The target is a putative lipoic acid-binding regulatory protein from Nannocystis.

Target sequence: MSGSTHRPDETRRAPAREAILAAHNFPGEYTIKAFGPADDEFRVAAVDLAHGVVGPARLVVSERRTRSGDRLCLTLTLHAEQVEEVEEVYARLYSLPAVLLIF

Starting binder: NLNEKPDVSEEDLFEMLKDFLVDIGGVSEKDFNAAEPSIRKTVKKLLKLTKKELAEEFIGITEGAMYYKKALNQ

Folding the sequences together gives this model.
């Protein structure tokens, strides 16, 4: 019986590693934008997940609401040691049921 | 359900796309504003997609921006 631990995610979670490495050197900066509901629960959960990968000293967070007030844009700037940290942040953010879109 | 249409207004999706293109994608705000009617047509097309298809489109947009940045650095 196959388990989920060796199956890739059925939907892509991060940009292709080759694309990331085409535009970024590691150690280095990478920016992720996450969109979801404009509430503190989403904001706190997303930031906590990113902190779990890179730590607070290597994460810069900014936020903006859409003009309607309905959506929050979180801009997460990672000072990543390696591309795997970027990929892990994408995967963790997609685990949030409330997330709408991630760039 | 990923087979459902996204729960987002046209205006909010437009703002999300603008935020990405201007902040990350390297498109000047002036150029974005000049292209706004075309970009709004694109947003309307994106809203016809399922949540799964939309997520796939946005990953592709992000990859495209990365290759564009590489071309600029050569």
């Amino acid at each position: 019986m196959s388990g989920s631990t060796h199956r890739p995610d059925e939907t892509r979670r991060a940009p292709a590693r080759e694309a990331i490495l085409a535009a970024h050197n590691f150690p280095g900066e990478y920016t992720i934008k996450a969109f979801g509901p404009a509430d503190d629960e989403f904001r706190v959960a997303a930031v906590d997940l990113a902190h779990g990968v890179v730590g607070p000293a290597r994460l810069v967070v900014s936020e903006r609401r859409t003009r309607s007030g309905d959506r929050l844009c979180l801009t997460l700037t990672l000072h990543a040691e390696q591309v795997e940290e970027v990929e892990e942040v994408y995967a963790r953010l997609y685990s949030l049921p409330a997330v709408l879109l991630i760039f | 359900n990923l087979n459902e249409k996204p729960d987002v207004s046209e205006e909010d999706l437009f703002e999300m796309l603008k935020d990405f293109l201007v902040d990350i994608g390297g498109v000047s705000e002036k150029d974005f504003n000049a292209a706004e009617p075309s970009i709004r047509k694109t947003v309307k097309k994106l809203l016809k997609l399922t949540k799964k298809e939309l997520a796939e489109e946005f990953i592709g947009i992000t990859e495209g921006a990365m290759y564009y940045k590489k071309a600029l650095n050569q």

All structures and effects on binding described here are computer predictions, not measurements.

## Mutant 1

Q: Binder M16 in helix 1 packs against target F35, R71 and L100, and binder I59 in helix 3 against target R13, A14 and P15. What does M16->F/I59->D do?

A: The modelled interface deteriorates. F16 reaches more of the target's strands, including C73, L101 and F103, while D59 only grazes the target. Lost packing at 59 may outweigh the ring's contacts, but neither mutation is tested alone.

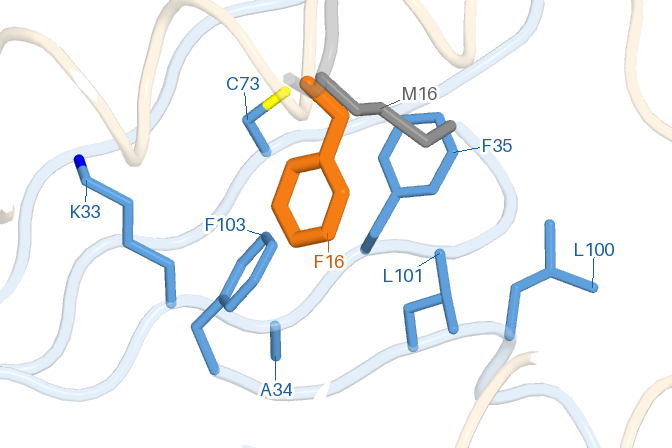
M16->F near target F35, C73 and F103, with the old side chain gray, the new one orange and target residues blue. Each close-up shows one of several predicted models, with close polar atoms joined by dashes; the text goes by what most predictions agree on, which may be fewer bonds.

## Mutant 2

Q: Binder D12 in helix 1 hydrogen-bonds to target T66 and S68, touches R71 and lies near the like-charged D70. How does D12->R fare?

A: The modelled interaction gets much weaker, and no reliable pose emerges. Aspartate's hydrogen bonds probably matter more than any repulsion from target D70.

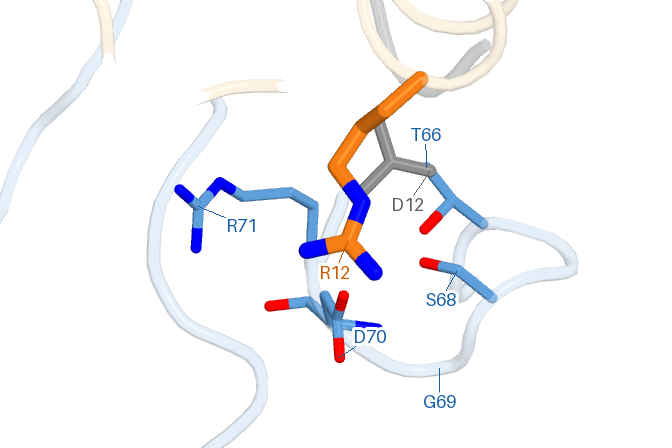
D12->R, overlaid on the earlier pose, near target T66, S68, D70 and R71.

## Mutant 3

Q: Binder E63 in helix 3 touches target P15 and A19 and hydrogen-bonds to the A16 backbone. What follows from E63->I?

A: The modelled interface is essentially unchanged, and E63 stays. Isoleucine keeps both packing contacts without the hydrogen bond, suggesting that the bond is dispensable in this design.

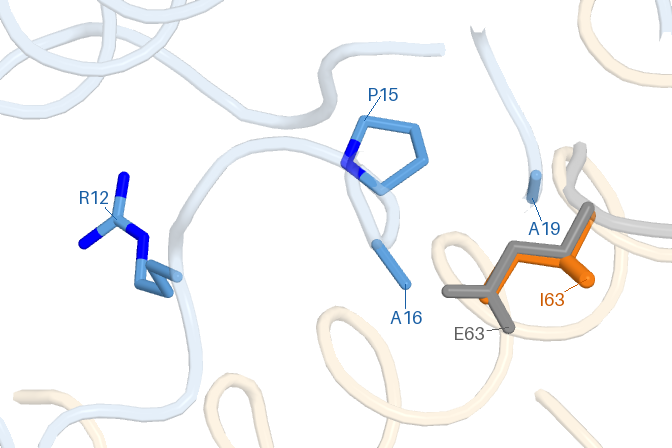
E63->I beside target P15, A16 and A19.

## Mutant 4

Q: Binder K30 in helix 2 has no regular target partner, while E63 meets target P15, A16 and A19. What about K30->E/E63->D?

A: The modelled interaction weakens. D63 keeps the backbone hydrogen bond but loses target P15, and binder M66 loses target I20. Shorter reach may be responsible, though the charge reversal at 30 could contribute.

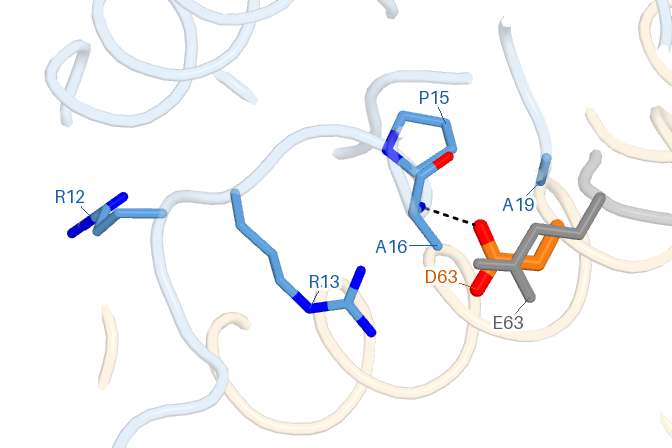
E63->D near target P15, A16 and A19.

## Mutant 5

Q: Binder F20 in helix 1 rests on target F103, and binder L54 in helix 3 on target L101. What does F20->M/L54->P bring?

A: The modelled interface deteriorates sharply. M20 still meets target F103, but P54 makes no lasting contact. Proline may both remove hydrophobic packing and disturb the helix, although its effect is not isolated.

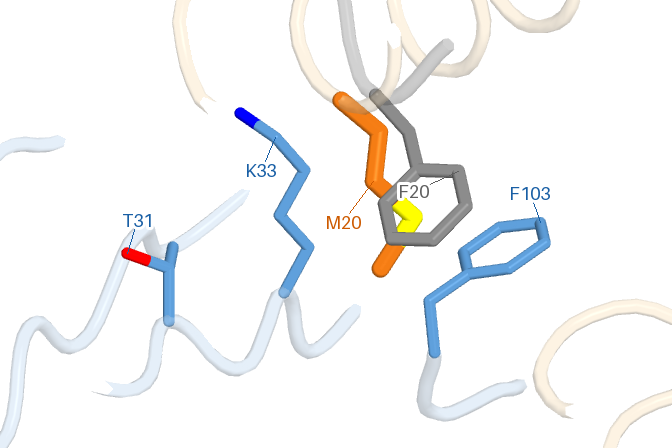
F20->M near target T31, K33 and F103, with the old binder overlaid on the new pose.

## Mutant 6

Q: In helix 3, binder I59 lies against target R13, A14 and P15, and binder M66 against target P15, A19, I20, A23, H24 and Y30. How does I59->T/M66->L compare?

A: The modelled interface improves, and this becomes the working design. T59 hydrogen-bonds to the target's R13 backbone, while L66 retains target P15, A19, I20 and A23. Binder L2 and A55 also gain contact with target R12. Either the new bond or leucine's compact fit could explain the gain.

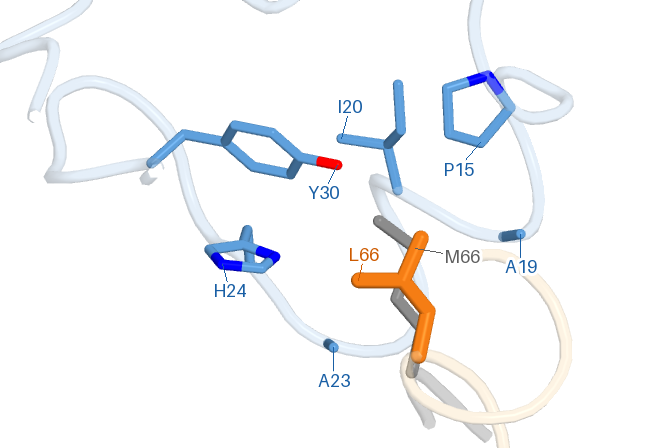
M66->L among target P15, A19, I20, A23, H24 and Y30.

## Mutant 7

Q: Binder E63 still touches target P15 and A19 and bonds to the A16 backbone. What happens with E63->L?

A: A much weaker modelled interaction results. Leucine keeps only target A19. Isoleucine lost the hydrogen bond harmlessly earlier, so the cause may be the lost P15 contact or the changed neighbors at binder positions 59 and 66.

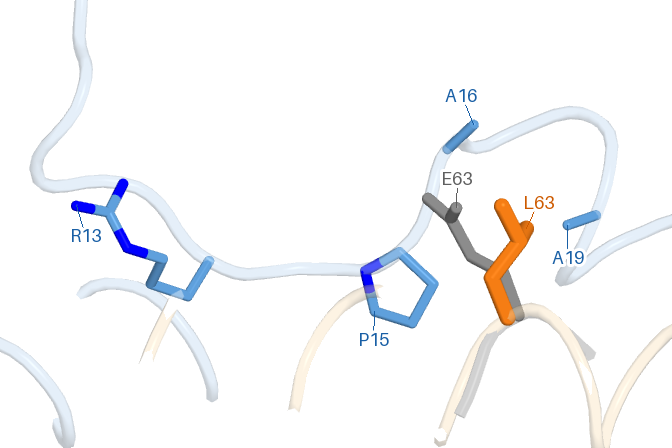
E63->L beside target P15, A16 and A19.

## Mutant 8

Q: Binder loop residue D7 hydrogen-bonds through its backbone to target R71, and binder Y67 in helix 3 covers target A19 and A22. What does D7->W/Y67->V do?

A: The modelled interface deteriorates greatly. W7 preserves the backbone bond, but V67 has no stable contact. Valine is probably too short to reach the target helix, though tryptophan may share the blame.

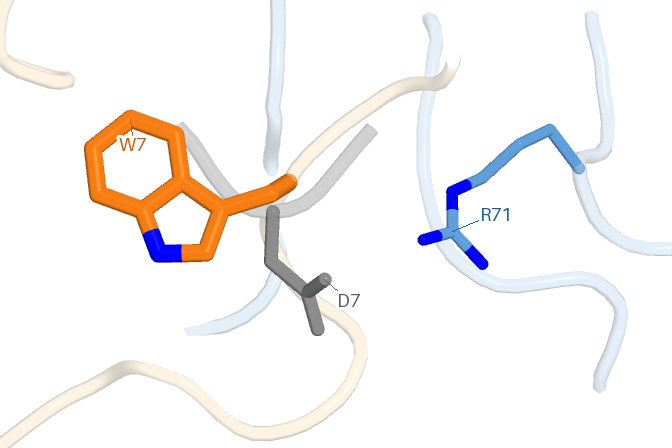
D7->W next to target R71.

## Mutant 9

Q: Binder T62 in helix 3 sits against target P15. What is the effect of T62->F?

A: The modelled interaction becomes far weaker. The ring adds target F103, but binder L2 loses target D9 and R12, and binder D19 loses its salt bridge to target K33. Extra bulk may push other parts of the interface out of place.

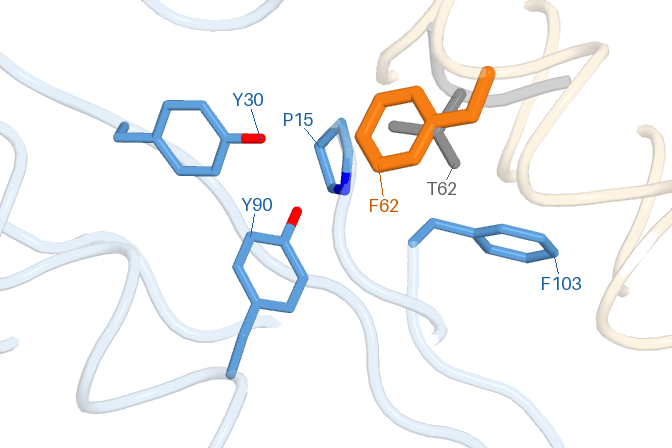
T62->F among target P15, Y30, Y90 and F103.

## Mutant 10

Q: Binder M16 contacts target F35, R71 and L100, and binder E63 contacts target P15, A16 and A19. How does M16->L/E63->I fare?

A: The modelled interface deteriorates severely. L16 meets target F35, L101 and F103, while I63 drops the backbone hydrogen bond. The earlier neutrality of E63->I casts suspicion on leucine's branched shape, but that comparison used a different working design.

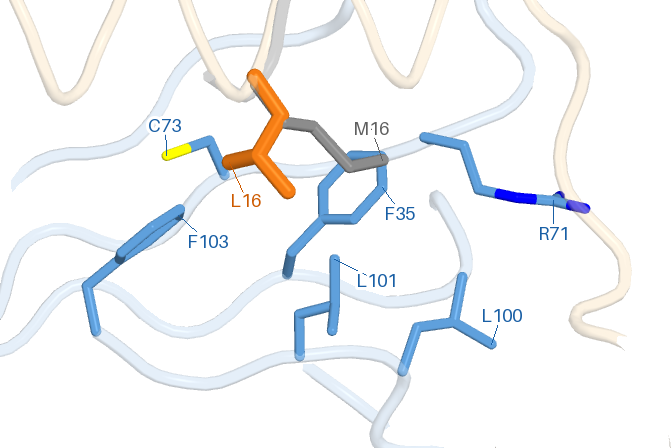
M16->L near target F35, L100, L101 and F103.

## Mutant 11

Q: Binder loop residue V8 leans on target L100, and binder E63 lies by target P15, A16 and A19. What comes of V8->R/E63->V?

A: The pair makes the modelled interaction much weaker. R8 finds no steady partner, and V63 keeps its packing without the hydrogen bond. Losing the hydrophobic contact at 8 plausibly contributes.

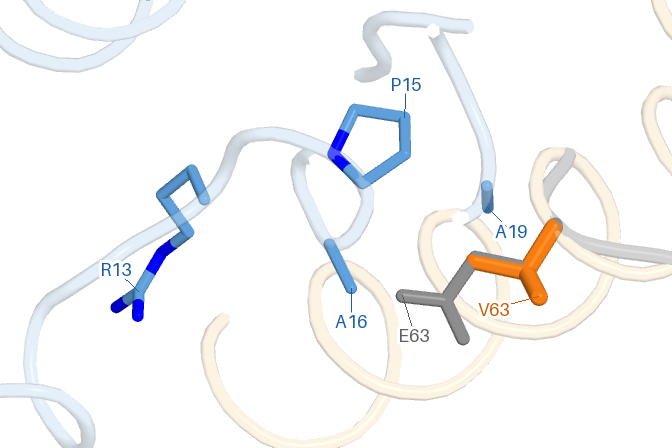
E63->V beside target P15, A16 and A19.

## Mutant 12

Q: In helix 1, binder F20 touches target F103, and binder D23 forms a salt bridge with target K33. What about F20->D/D23->E?

A: The modelled interface deteriorates steeply, and the pose shifts. D20 merely brushes target K33, and E23 loses the salt bridge. A charge probably suits the hydrophobic F103 site poorly, and the longer acid may be misaligned.

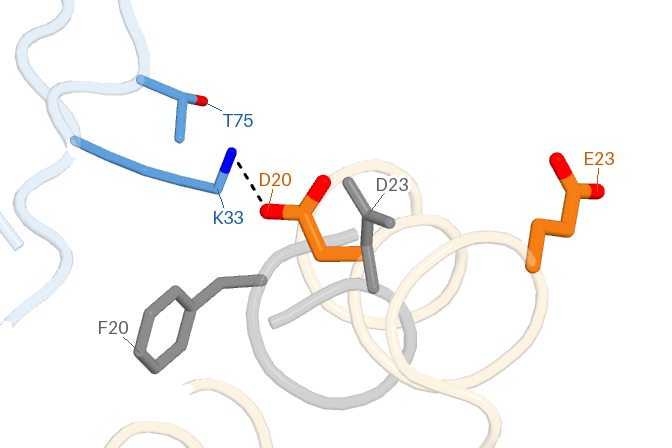
F20->D/D23->E near target K33 and T75, with the old binder overlaid on the new pose.

## Mutant 13

Q: Binder E15 in helix 1 forms salt bridges with target R64 and R67, touches T66 and bonds to the R67 backbone. What does E15->Y change?

A: The modelled interaction gets weaker. Tyrosine touches and hydrogen-bonds to target R67, but both salt bridges disappear. These arginines appear to prefer an acidic partner.

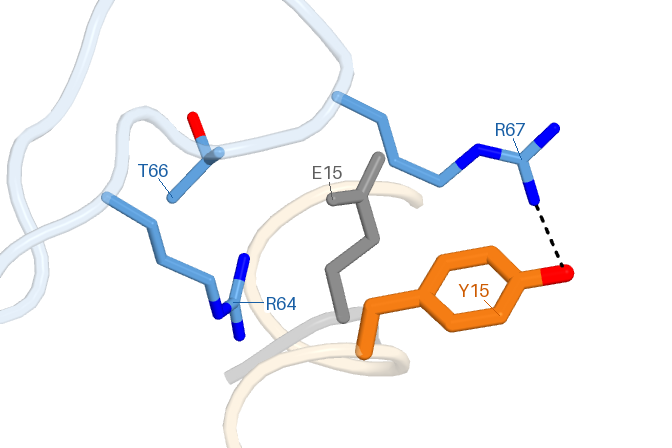
E15->Y facing target R64, T66 and R67.

## Mutant 14

Q: L2, in the binder's opening loop, packs against target D9 and R12. How does L2->F compare?

A: The modelled interface deteriorates. F2 holds no consistent contact, perhaps because the rigid ring fits this target loop less easily than leucine.

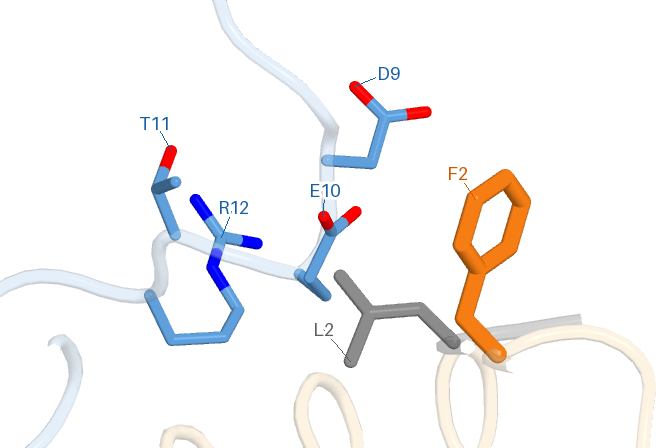
L2->F near target D9, E10, T11 and R12.

## Mutant 15

Q: Binder V8 touches target L100, while binder D19 in helix 1 forms salt bridges with target K33 and R64. What follows from V8->N/D19->Y?

A: The result is a weaker modelled interaction. N8 hydrogen-bonds to target R71, and Y19 lies against target F35, R64 and C73. These contacts apparently fail to repay the lost salt bridges and valine packing.

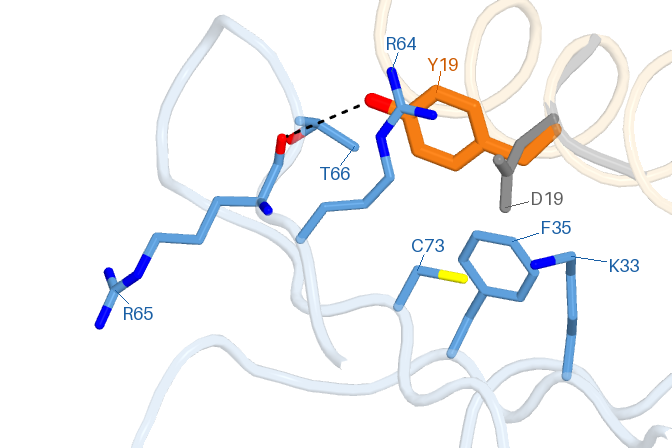
D19->Y among target K33, F35, R64 and C73.

## Mutant 16

Q: The ring of binder F20 rests against target F103. What happens with F20->A?

A: The modelled interaction gets stronger, and A20 joins the working design. Alanine still touches target F103, which binder D19 and I24 now reach too. A small nonpolar residue may let helix 1 settle closer, without the charge that aspartate brought.

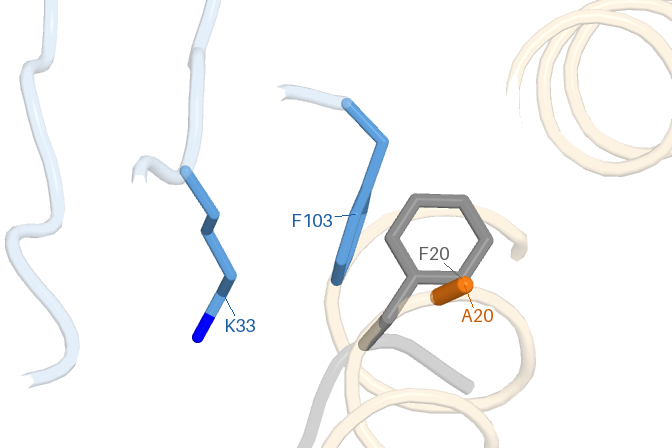
F20->A beside target K33 and F103.

## Mutant 17

Q: Binder K18 in helix 1 makes no sustained target contact, and binder A55 in helix 3 touches target R12. What does K18->H/A55->S do?

A: The modelled interface improves, so both mutations enter the working design. S55 keeps target R12 and adds a hydrogen bond to Y94, while H18 remains without a partner. The new hydroxyl is the likelier cause, but it is not tested alone and contacts elsewhere also rearrange.

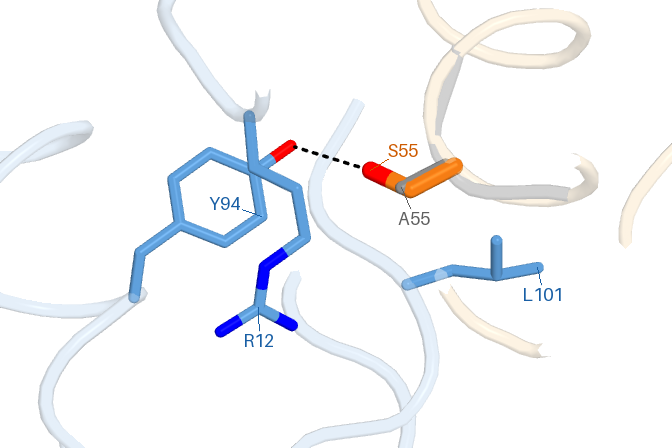
A55->S near target R12, Y94 and L101.

## Mutant 18

Q: Binder L2 touches target D9 and R12, while binder E15 pairs with target R64 and contacts T66 and R67. How does L2->D/E15->Y fare?

A: The modelled interaction weakens. D2 forms a salt bridge with target R13, but Y15 only rests against target R67. As with E15->Y alone, losing the acid at 15 is probably costly.

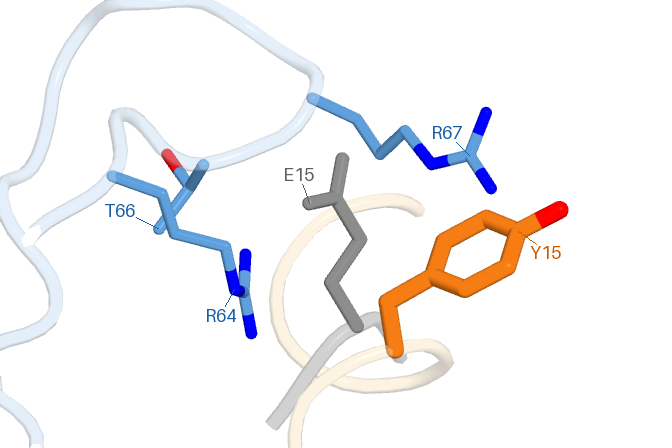
E15->Y beside target R64, T66 and R67.

## What the target wants

The best design is mutant 17, which carries K18->H/F20->A/A55->S/I59->T/M66->L and has a confidently modelled interface much improved over the start.

Final binder: NLNEKPDVSEEDLFEMLHDALVDIGGVSEKDFNAAEPSIRKTVKKLLKLTKKELSEEFTGITEGALYYKKALNQ

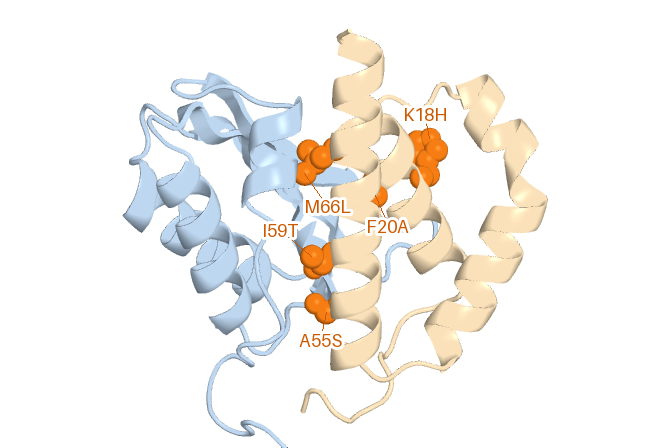
The final complex, with the target pale blue, the binder pale orange and side chains that differ from the start as orange spheres.

The predictions favor acids along binder helix 1: D12 for hydrogen bonds to target T66 and S68, and E15, D19 and D23 facing target R64, R67 and K33. Binder V8, M16, L54 and F58 cover the target's hydrophobic F35, L101 and F103, with a small alanine preferred at binder position 20.

In helix 3, they favor compact polar residues at 55, 59 and 62, although T59 keeps no steady contact in the final model. Binder E63, L66 and Y67 cover the target stretch from P15 to A22, while binder L2 meets the target's early loop.

The predictions argue against arginine at binder position 12, aromatic rings at 2, 15 and 62, and leucine at 63. With less certainty, because the mutations came in pairs, they also disfavor charge at 8 or 20, proline at 54 and a short side chain at 67.